Mutations in a minibinder against an Azohydromonas BON domain-containing protein

Target, the BON domain-containing protein or a portion of it: METDADLKRDVEAELAWEAVNVAGLKVGVRSGVVTLKGSVEAYSERCALERALQRINGASAIRLDLEVKLPPECRRSDEEILEAAQDALRWHVPALADEVRLSVDQGWLTLEGELDRAAQRKRVEEAMREVTGLLGLSNRITVYGGLSAAAFRRSQAALTF

Starting binder, 94 residues: HMPSFIFIVRVQGVSEEEASEALIEGREEAEEIVKEAVEQFTAEEVFEIAKEQANKLAERVRELADPDLDENVVGYMVVNDRGRVTVSAERRPN

This is the structural model for those sequences.
């Protein structure tokens, strides 16, 4: 069993590989729970740190006390974020763009929709990571494997578009 | 200011797609409970409530397990600092 000190070393080593400035971040480990505190300059950096911590085999839970502090040149209005997110859908996942509803509130992008497979839902979320100005993302897309006949027919109709 | 939480669930015998679908199916109920908790409790109390919800999601995934399927999956339940819940899964080859 990995000790907290061993886990902390693994975390610090994993973070060192990221193209994110980690010098201002603080790592703590207690009873298999990893805590990461500090700030990052972009939502994509937060995502990169999350993915790095998710690769750690010994962690049972992670507490992220991270703030996204956008540089002034990267700040965008909700309308600008929405337009960029719509463009990202059309560019990266054009077959799914009409199946996803987007909304933005104070820098938080919400994804809604009904898709056939979880892999599609994942691809849509990944397309959003490049959008400048995001502070957060909520993926509320549902997947219809095993749902009612009406929901199944709706997802089949979406595939014919 | 509340931190985000990531809960990590490891399951054998379930494909990435099946695990993802099960987690997604349970996401809304988990989010409802966590959002209500964020309005009433401290971050430490919310962590424990969210952990309980993560365990419930883990059981949804484990119910799908096939002992003959040789796949390892890691599932994630993320609670963001607004109390929103997201879920995902990925295959973990060794």
């Amino acid at each position: 069993m990995e000790t907290d000190a061993d886990l902390k070393r693994d975390v610090e080593a994993e973070l060192a590989w990221e193209a994110v400035n980690v010098a201002g971040l603080k790592v703590g480990v207690r009873s298999g729970v990893v805590t990461l505190k500090g700030s990052v300059e972009a939502y994509s950096e937060r995502c990169a740190l999350e993915r790095a911590l998710q690769r750690i085999n010994g962690a049972s839970a992670i507490r992220l006390d991270l703030e996204v502090k956008l540089p002034p040149e990267c700040r965008r209005s909700d309308e600008e974020i929405l337009e960029a997110a719509q463009d990202a859908l059309r560019w990266h996942v054009p077959a799914l763009a009409d199946e996803v509803r987007l909304s933005v509130d104070q820098g938080w992008l919400t994804l809604e929709g009904e898709l056939d497979r979880a892999a599609q839902r994942k691809r849509v979320e990944e397309a959003m990571r490049e959008v400048t100005g995001l502070l957060g993302l909520s993926n509320r897309i549902t997947v219809y494997g095993g749902l009612s006949a009406a929901a199944f027919r709706r997802s089949q109709a979406a595939l014919t578009f | 200011h509340m931190p985000s939480f990531i809960f990590i669930v490891r399951v054998q015998g379930v494909s990435e797609e099946e695990a993802s679908e099960a987690l997604i199916e349970g996401r809304e109920e988990a989010e409802e409970i966590v959002k209500e908790a964020v309005e009433q409790f401290t971050a430490e109390e919310v962590f424990e409530i969210a952990k309980e919800q993560a365990n419930k999601l883990a059981e949804r995934v484990r119910e799908l397990a096939d002992p003959d399927l040789d796949e390892n999956v890691v599932g994630y339940m993320v609670v963001n600092d607004r109390g929103r819940v997201t879920v995902s899964a990925e295959r973990r080859p060794n």

In the starting model, the binder's first strand paired backbone to backbone with target Ser60, Ile62 and Leu64, while its second helix lay against target Arg63. Its first helix met a basic surface including target Arg121, Lys122 and Arg140, and the turn between its second and third strands rested on target Trp108. All structures and binding outcomes here came from computation, not experiment.

1. The binder mutations E44Q, R82L and A89D lowered predicted affinity relative to the start. Gln44 reduced a salt bridge with target Arg63 to a hydrogen bond, and Leu82 gave up the arginine's contact with target Trp108. A new salt bridge from Asp89 to target Lys122 apparently did not compensate.

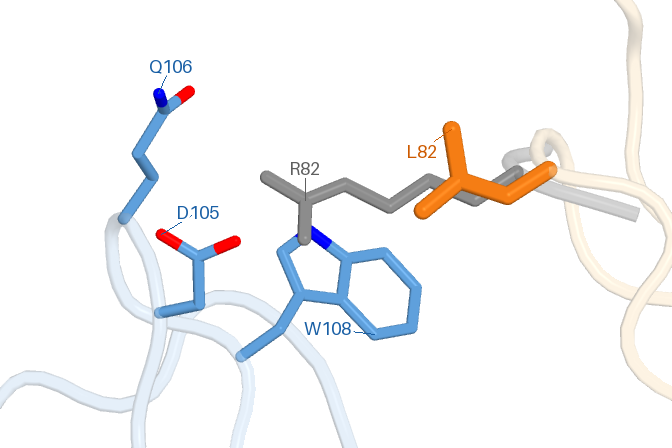
R82L near target Asp105, Gln106 and Trp108, with the old side chain gray, the new one orange and target residues blue. Only one of the repeated predictions is pictured each time, with dashes for its possible hydrogen bonds; some don't hold up in repeat predictions, and the text doesn't count them.

2. E44D with R84D ranked better than the start and became the incumbent. Asp44 kept the salt bridge to target Arg63. Arg84 had sat beside the like charge of target Arg140, whereas Asp84 paired with it and hydrogen-bonded to target Ser138. Turning repulsion into attraction plausibly helped, although neither mutation was tested alone.

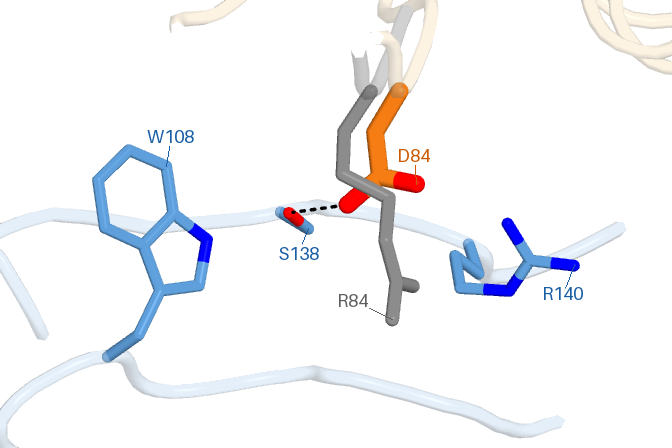
R84D with target Trp108, Ser138 and Arg140.

3. R10L and E18R left predicted affinity about level, and the incumbent stayed. Leu10 lost the arginine's contacts with target Ile56 and Asn57, and Arg18 lost the glutamate's salt bridge to target Arg153. These may have been dispensable, or offset by a new bridge from binder Glu90 to target Lys122.

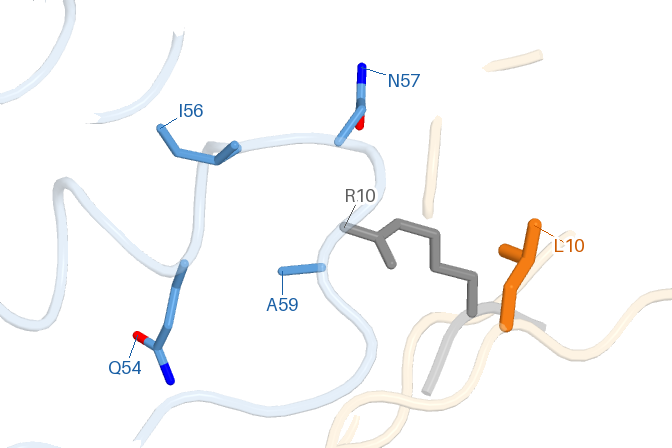
R10L with target Ile56, Asn57 and Ala59.

4. The pairing of F5Y and E16Y was computed to be unfavorable. Tyr5 lay against target Arg63 as phenylalanine had, while Tyr16 forfeited a salt bridge to target Lys122 and only grazed the surface. That was the clearest loss, but it did not establish which mutation was responsible.

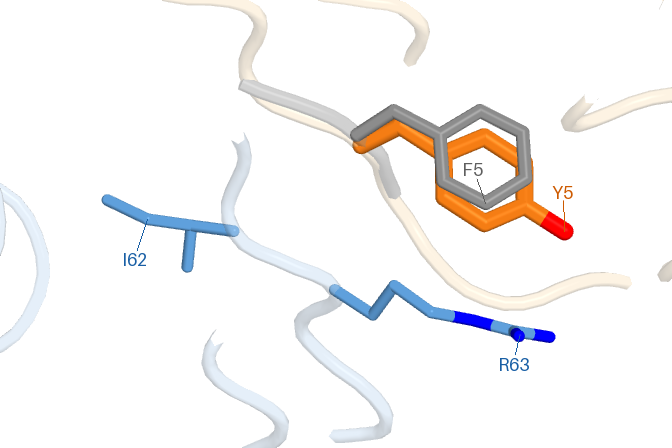
F5Y beside target Ile62 and Arg63.

5. With P3I and F47G, predicted affinity decreased. Ile3 kept the contact with target Asp65 and also reached Arg63, but glycine removed the ring that had covered target Val33, Ala61 and Arg63. Glycine may also have loosened the binder's second helix.

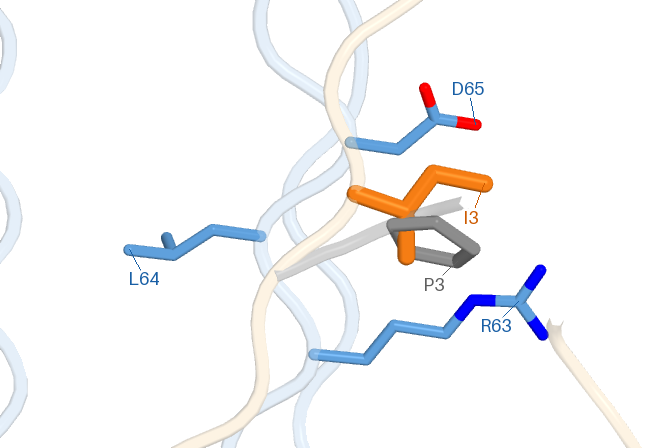
P3I with target Arg63, Leu64 and Asp65.

6. I6K and E18F ranked far worse than the incumbent. Ile6 had nestled against target Glu50, Ile62 and Leu64; Lys6 kept the strand pairing and hydrogen-bonded to target Gln54, but left Glu50 and Leu64. Phe18 lost the bridge to target Arg153. Since design 3 tolerated that loss, a charge in the largely nonpolar site of residue 6 was the likelier cause.

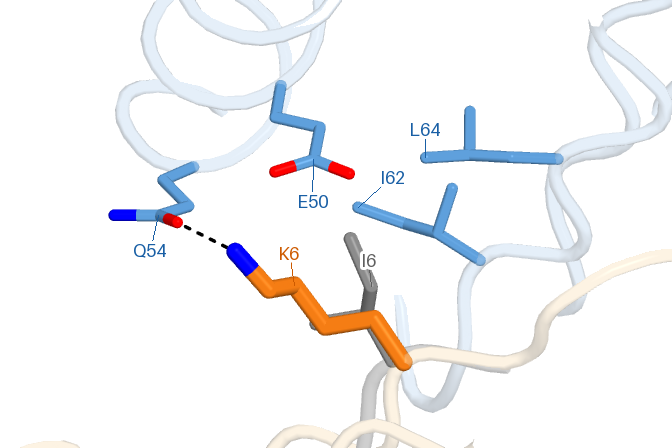
I6K among target Glu50, Gln54, Ile62 and Leu64.

7. E16Q and E21D made little predicted difference. Gln16 dropped the salt bridge to target Lys122, and Asp21 withdrew from a surface that Glu21 had only brushed. The bridge therefore looked inessential, and an incomplete explanation for design 4.

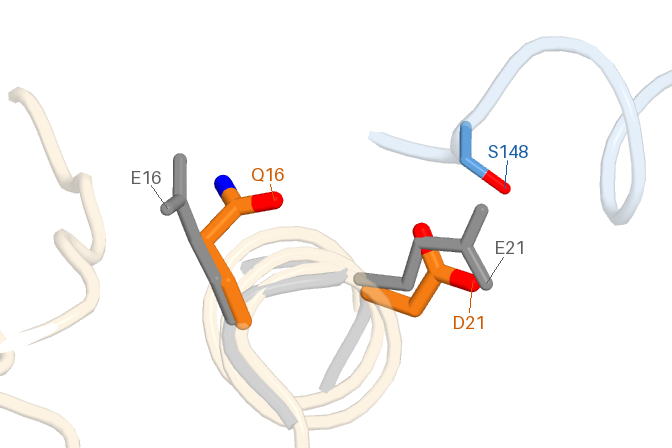
E21D and E16Q with target Ser148, the old binder overlaid on the new pose.

8. Predicted affinity increased with F7H and Y76F, and both were carried forward. His7 made lighter contact with target Ala61 than phenylalanine had, and Phe76 stayed against target Gln54. Binder Ile8 gained packing on target Ser60 and Ala61, perhaps because the strand settled closer. The mutated residues' own contacts did not explain the gain.

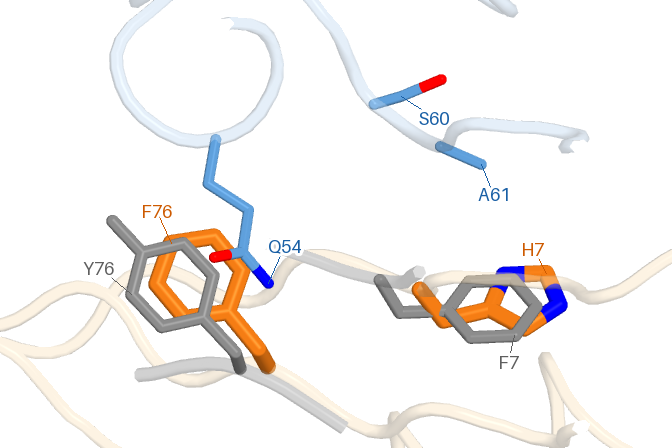
F7H and Y76F with target Gln54, Ser60 and Ala61.

9. The predicted effect of E16P, K35N and N80E was negative, and the binder shifted on the target. Glu80 exchanged contacts with target Trp108 and Ser138 for a place near the like charge of target Glu50. Pro16 lost the bridge to target Lys122 and may have distorted its helix. Together these seemingly outweighed removing Lys35 from beside target Arg140.

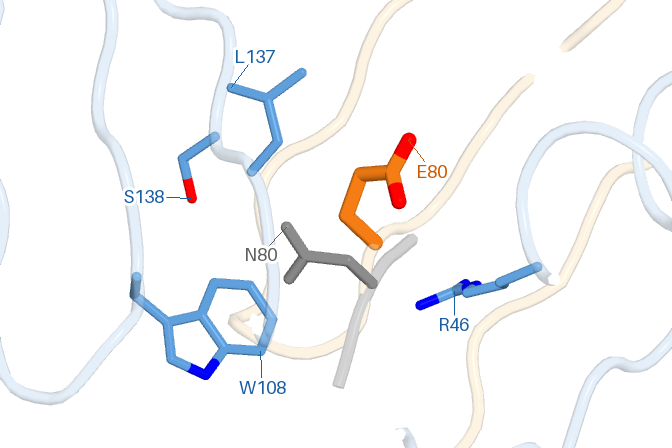
N80E with target Arg46, Trp108, Leu137 and Ser138.

10. S4D, E16K and R82M ranked worse. Asp4 gained a salt bridge to target Arg46, but Lys16 now faced target Lys122 with a like charge, and Met82 lost the arginine's hold on target Asp105 and Trp108. As in design 1, an uncharged residue 82 accompanied a decline, suggesting that a cation suited this acidic and aromatic patch.

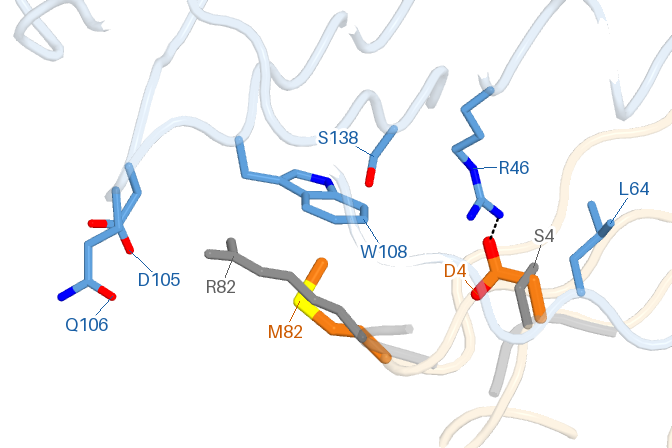
S4D and R82M with target Arg46, Leu64, Asp105 and Trp108.

11. P3N with F47K ranked about even with the incumbent. Asn3 still touched target Asp65. Lys47 replaced aromatic packing with a like charge near target Arg63, which also lost its bridge to binder Asp44. New contacts from binder His1 and Met2 may have compensated; either way, the ring at 47 was not indispensable.

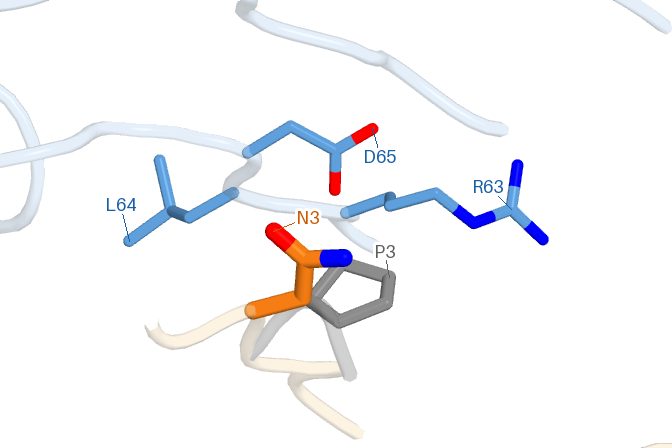
P3N beside target Arg63, Leu64 and Asp65.

12. S4E, F5Y and I24E were computed to be roughly neutral together. Glu4 bridged to target Arg46 but approached target Glu50, and Tyr5 stayed on target Arg63. Glu24 traded part of the isoleucine's packing for a salt bridge with target Arg121. Binder Glu16 and Glu17 lost contacts, so gains and losses possibly cancelled.

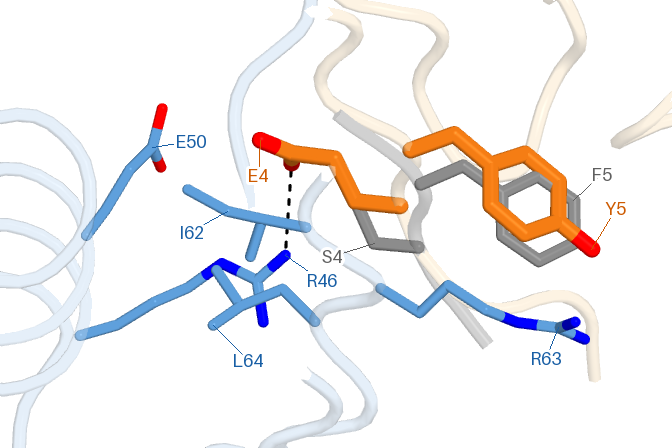
S4E and F5Y with target Arg46, Glu50 and Arg63.

13. I24E, D81S and D84N gave higher predicted affinity, making this design the incumbent. Glu24 again bridged to target Arg121, and lay against target Val143 and Leu147. Ser81 largely let go of target Trp108, while Asn84 swapped the bridge to target Arg140 for a hydrogen bond to the backbone of target Asn139. Glu24 had also appeared in a neutral design, so it could not take sole credit.

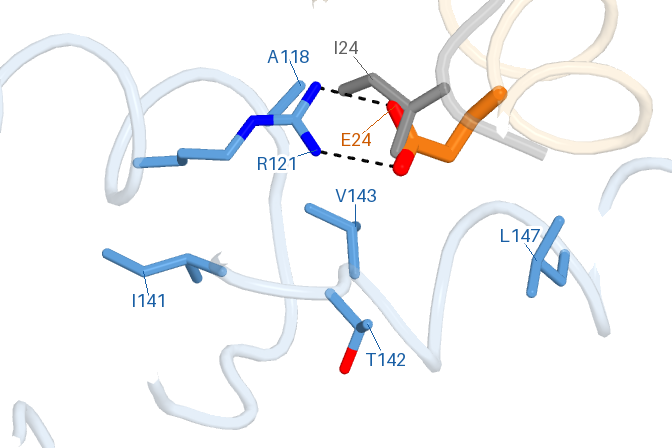
I24E with target Arg121, Val143 and Leu147.

14. For F5D with I8K, predicted affinity was lower. Asp5 replaced ring packing on target Arg63 with a salt bridge. Lys8 hydrogen-bonded to the target backbone at Ile56 and Ala59, but lost the isoleucine's packing from Ala59 through Ile62. Echoing design 6, polar contacts seemed a poor substitute for nonpolar ones along this strand.

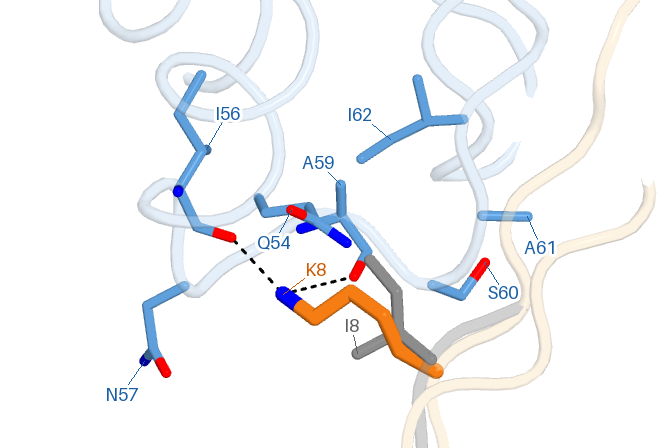
I8K with target Ile56, Ala59, Ser60 and Ile62.

15. R10Y, E21Q and K35D left the ranking essentially unchanged. Tyr10 preserved the hydrogen bond to the backbone of target Ala59 and also engaged Gly58. Gln21 lost contacts with target Gly146 and Arg153, while Asp35 removed a like charge near target Arg140, perhaps an even trade.

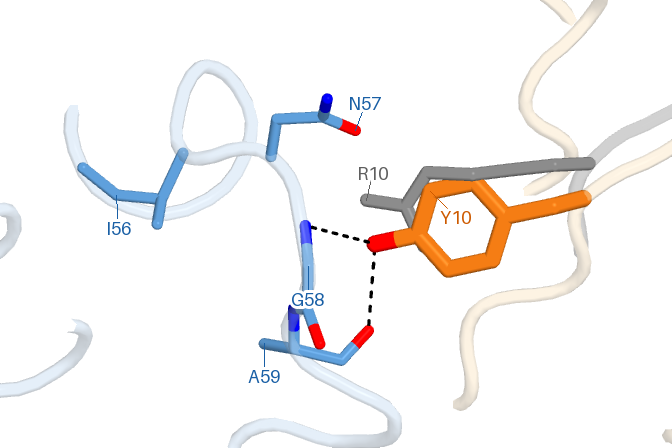
R10Y beside target Ile56, Asn57, Gly58 and Ala59.

16. The predicted effect of E18A and E25P was negligible. Residue 18 had no lasting contact before or after. Pro25 lost the glutamate's contacts with target Leu147 and Ala151 and its salt bridge to Arg154, suggesting that this edge of the site contributed little.

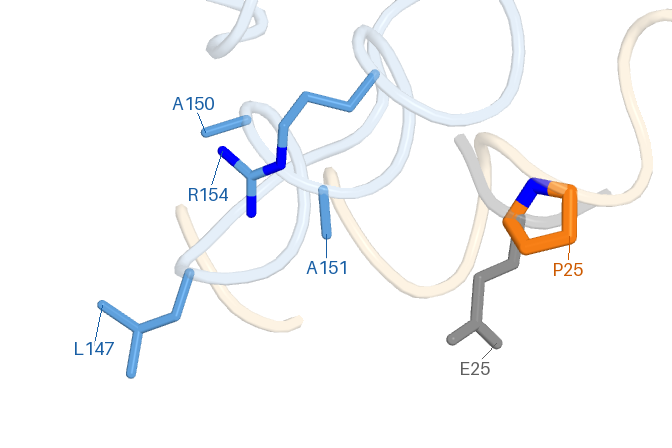
E25P with target Leu147, Ala151 and Arg154.

17. R82K with N84E ranked alongside the incumbent and was not kept. Lys82 rested on target Trp108 as arginine had, consistent with either cation serving. Glu84 exchanged the hydrogen bond to target Asn139 for one to Ser138 and touched Arg140, while binder Asn80 lost its contacts nearby.

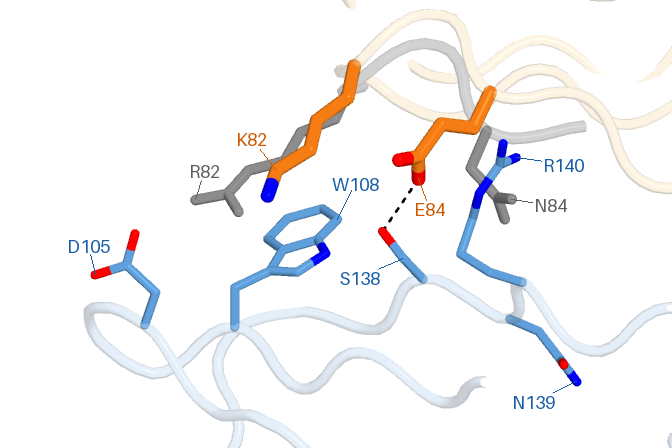
N84E and R82K with target Trp108, Ser138, Asn139 and Arg140.

Design 13 was the best overall, with far higher predicted affinity than the start and a confidently modelled interface. It carried F7H, I24E, E44D, Y76F, D81S and R84N, the last by way of aspartate.

Final binder: HMPSFIHIVRVQGVSEEEASEALEEGREEAEEIVKEAVEQFTADEVFEIAKEQANKLAERVRELADPDLDENVVGFMVVNSRGNVTVSAERRPN

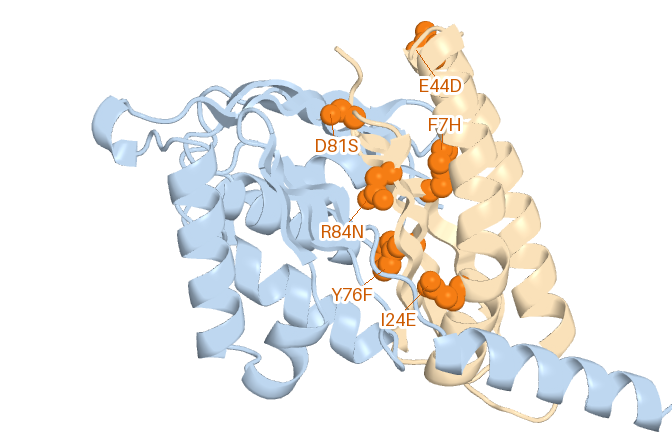
The final complex, with the target pale blue, the binder pale orange and side chains that differ from the start as orange spheres.

The predictions favored a binder strand paired with target Ser60 to Leu64, with nonpolar side chains such as isoleucine at binder positions 6 and 8. Around target Trp108 and Ser138, they favored asparagine at binder position 80, a cation at 82, and an amide or acid over arginine at 84. In the best design, binder Glu24, Glu31 and Asp44 met target Arg121, Arg140 and Arg63 respectively, while binder positions 10, 21 and 25 appeared tolerant.

The binder changes to avoid, on these predictions, were lysine at 6 or 8, glycine at 47, glutamate at 80 and a hydrophobic residue at 82. Because every design combined mutations, each preference remained an inference. The broadest pattern was that an added salt bridge did not reliably raise predicted affinity, particularly when packing was lost along the paired strand or binder residue 82 left target Trp108.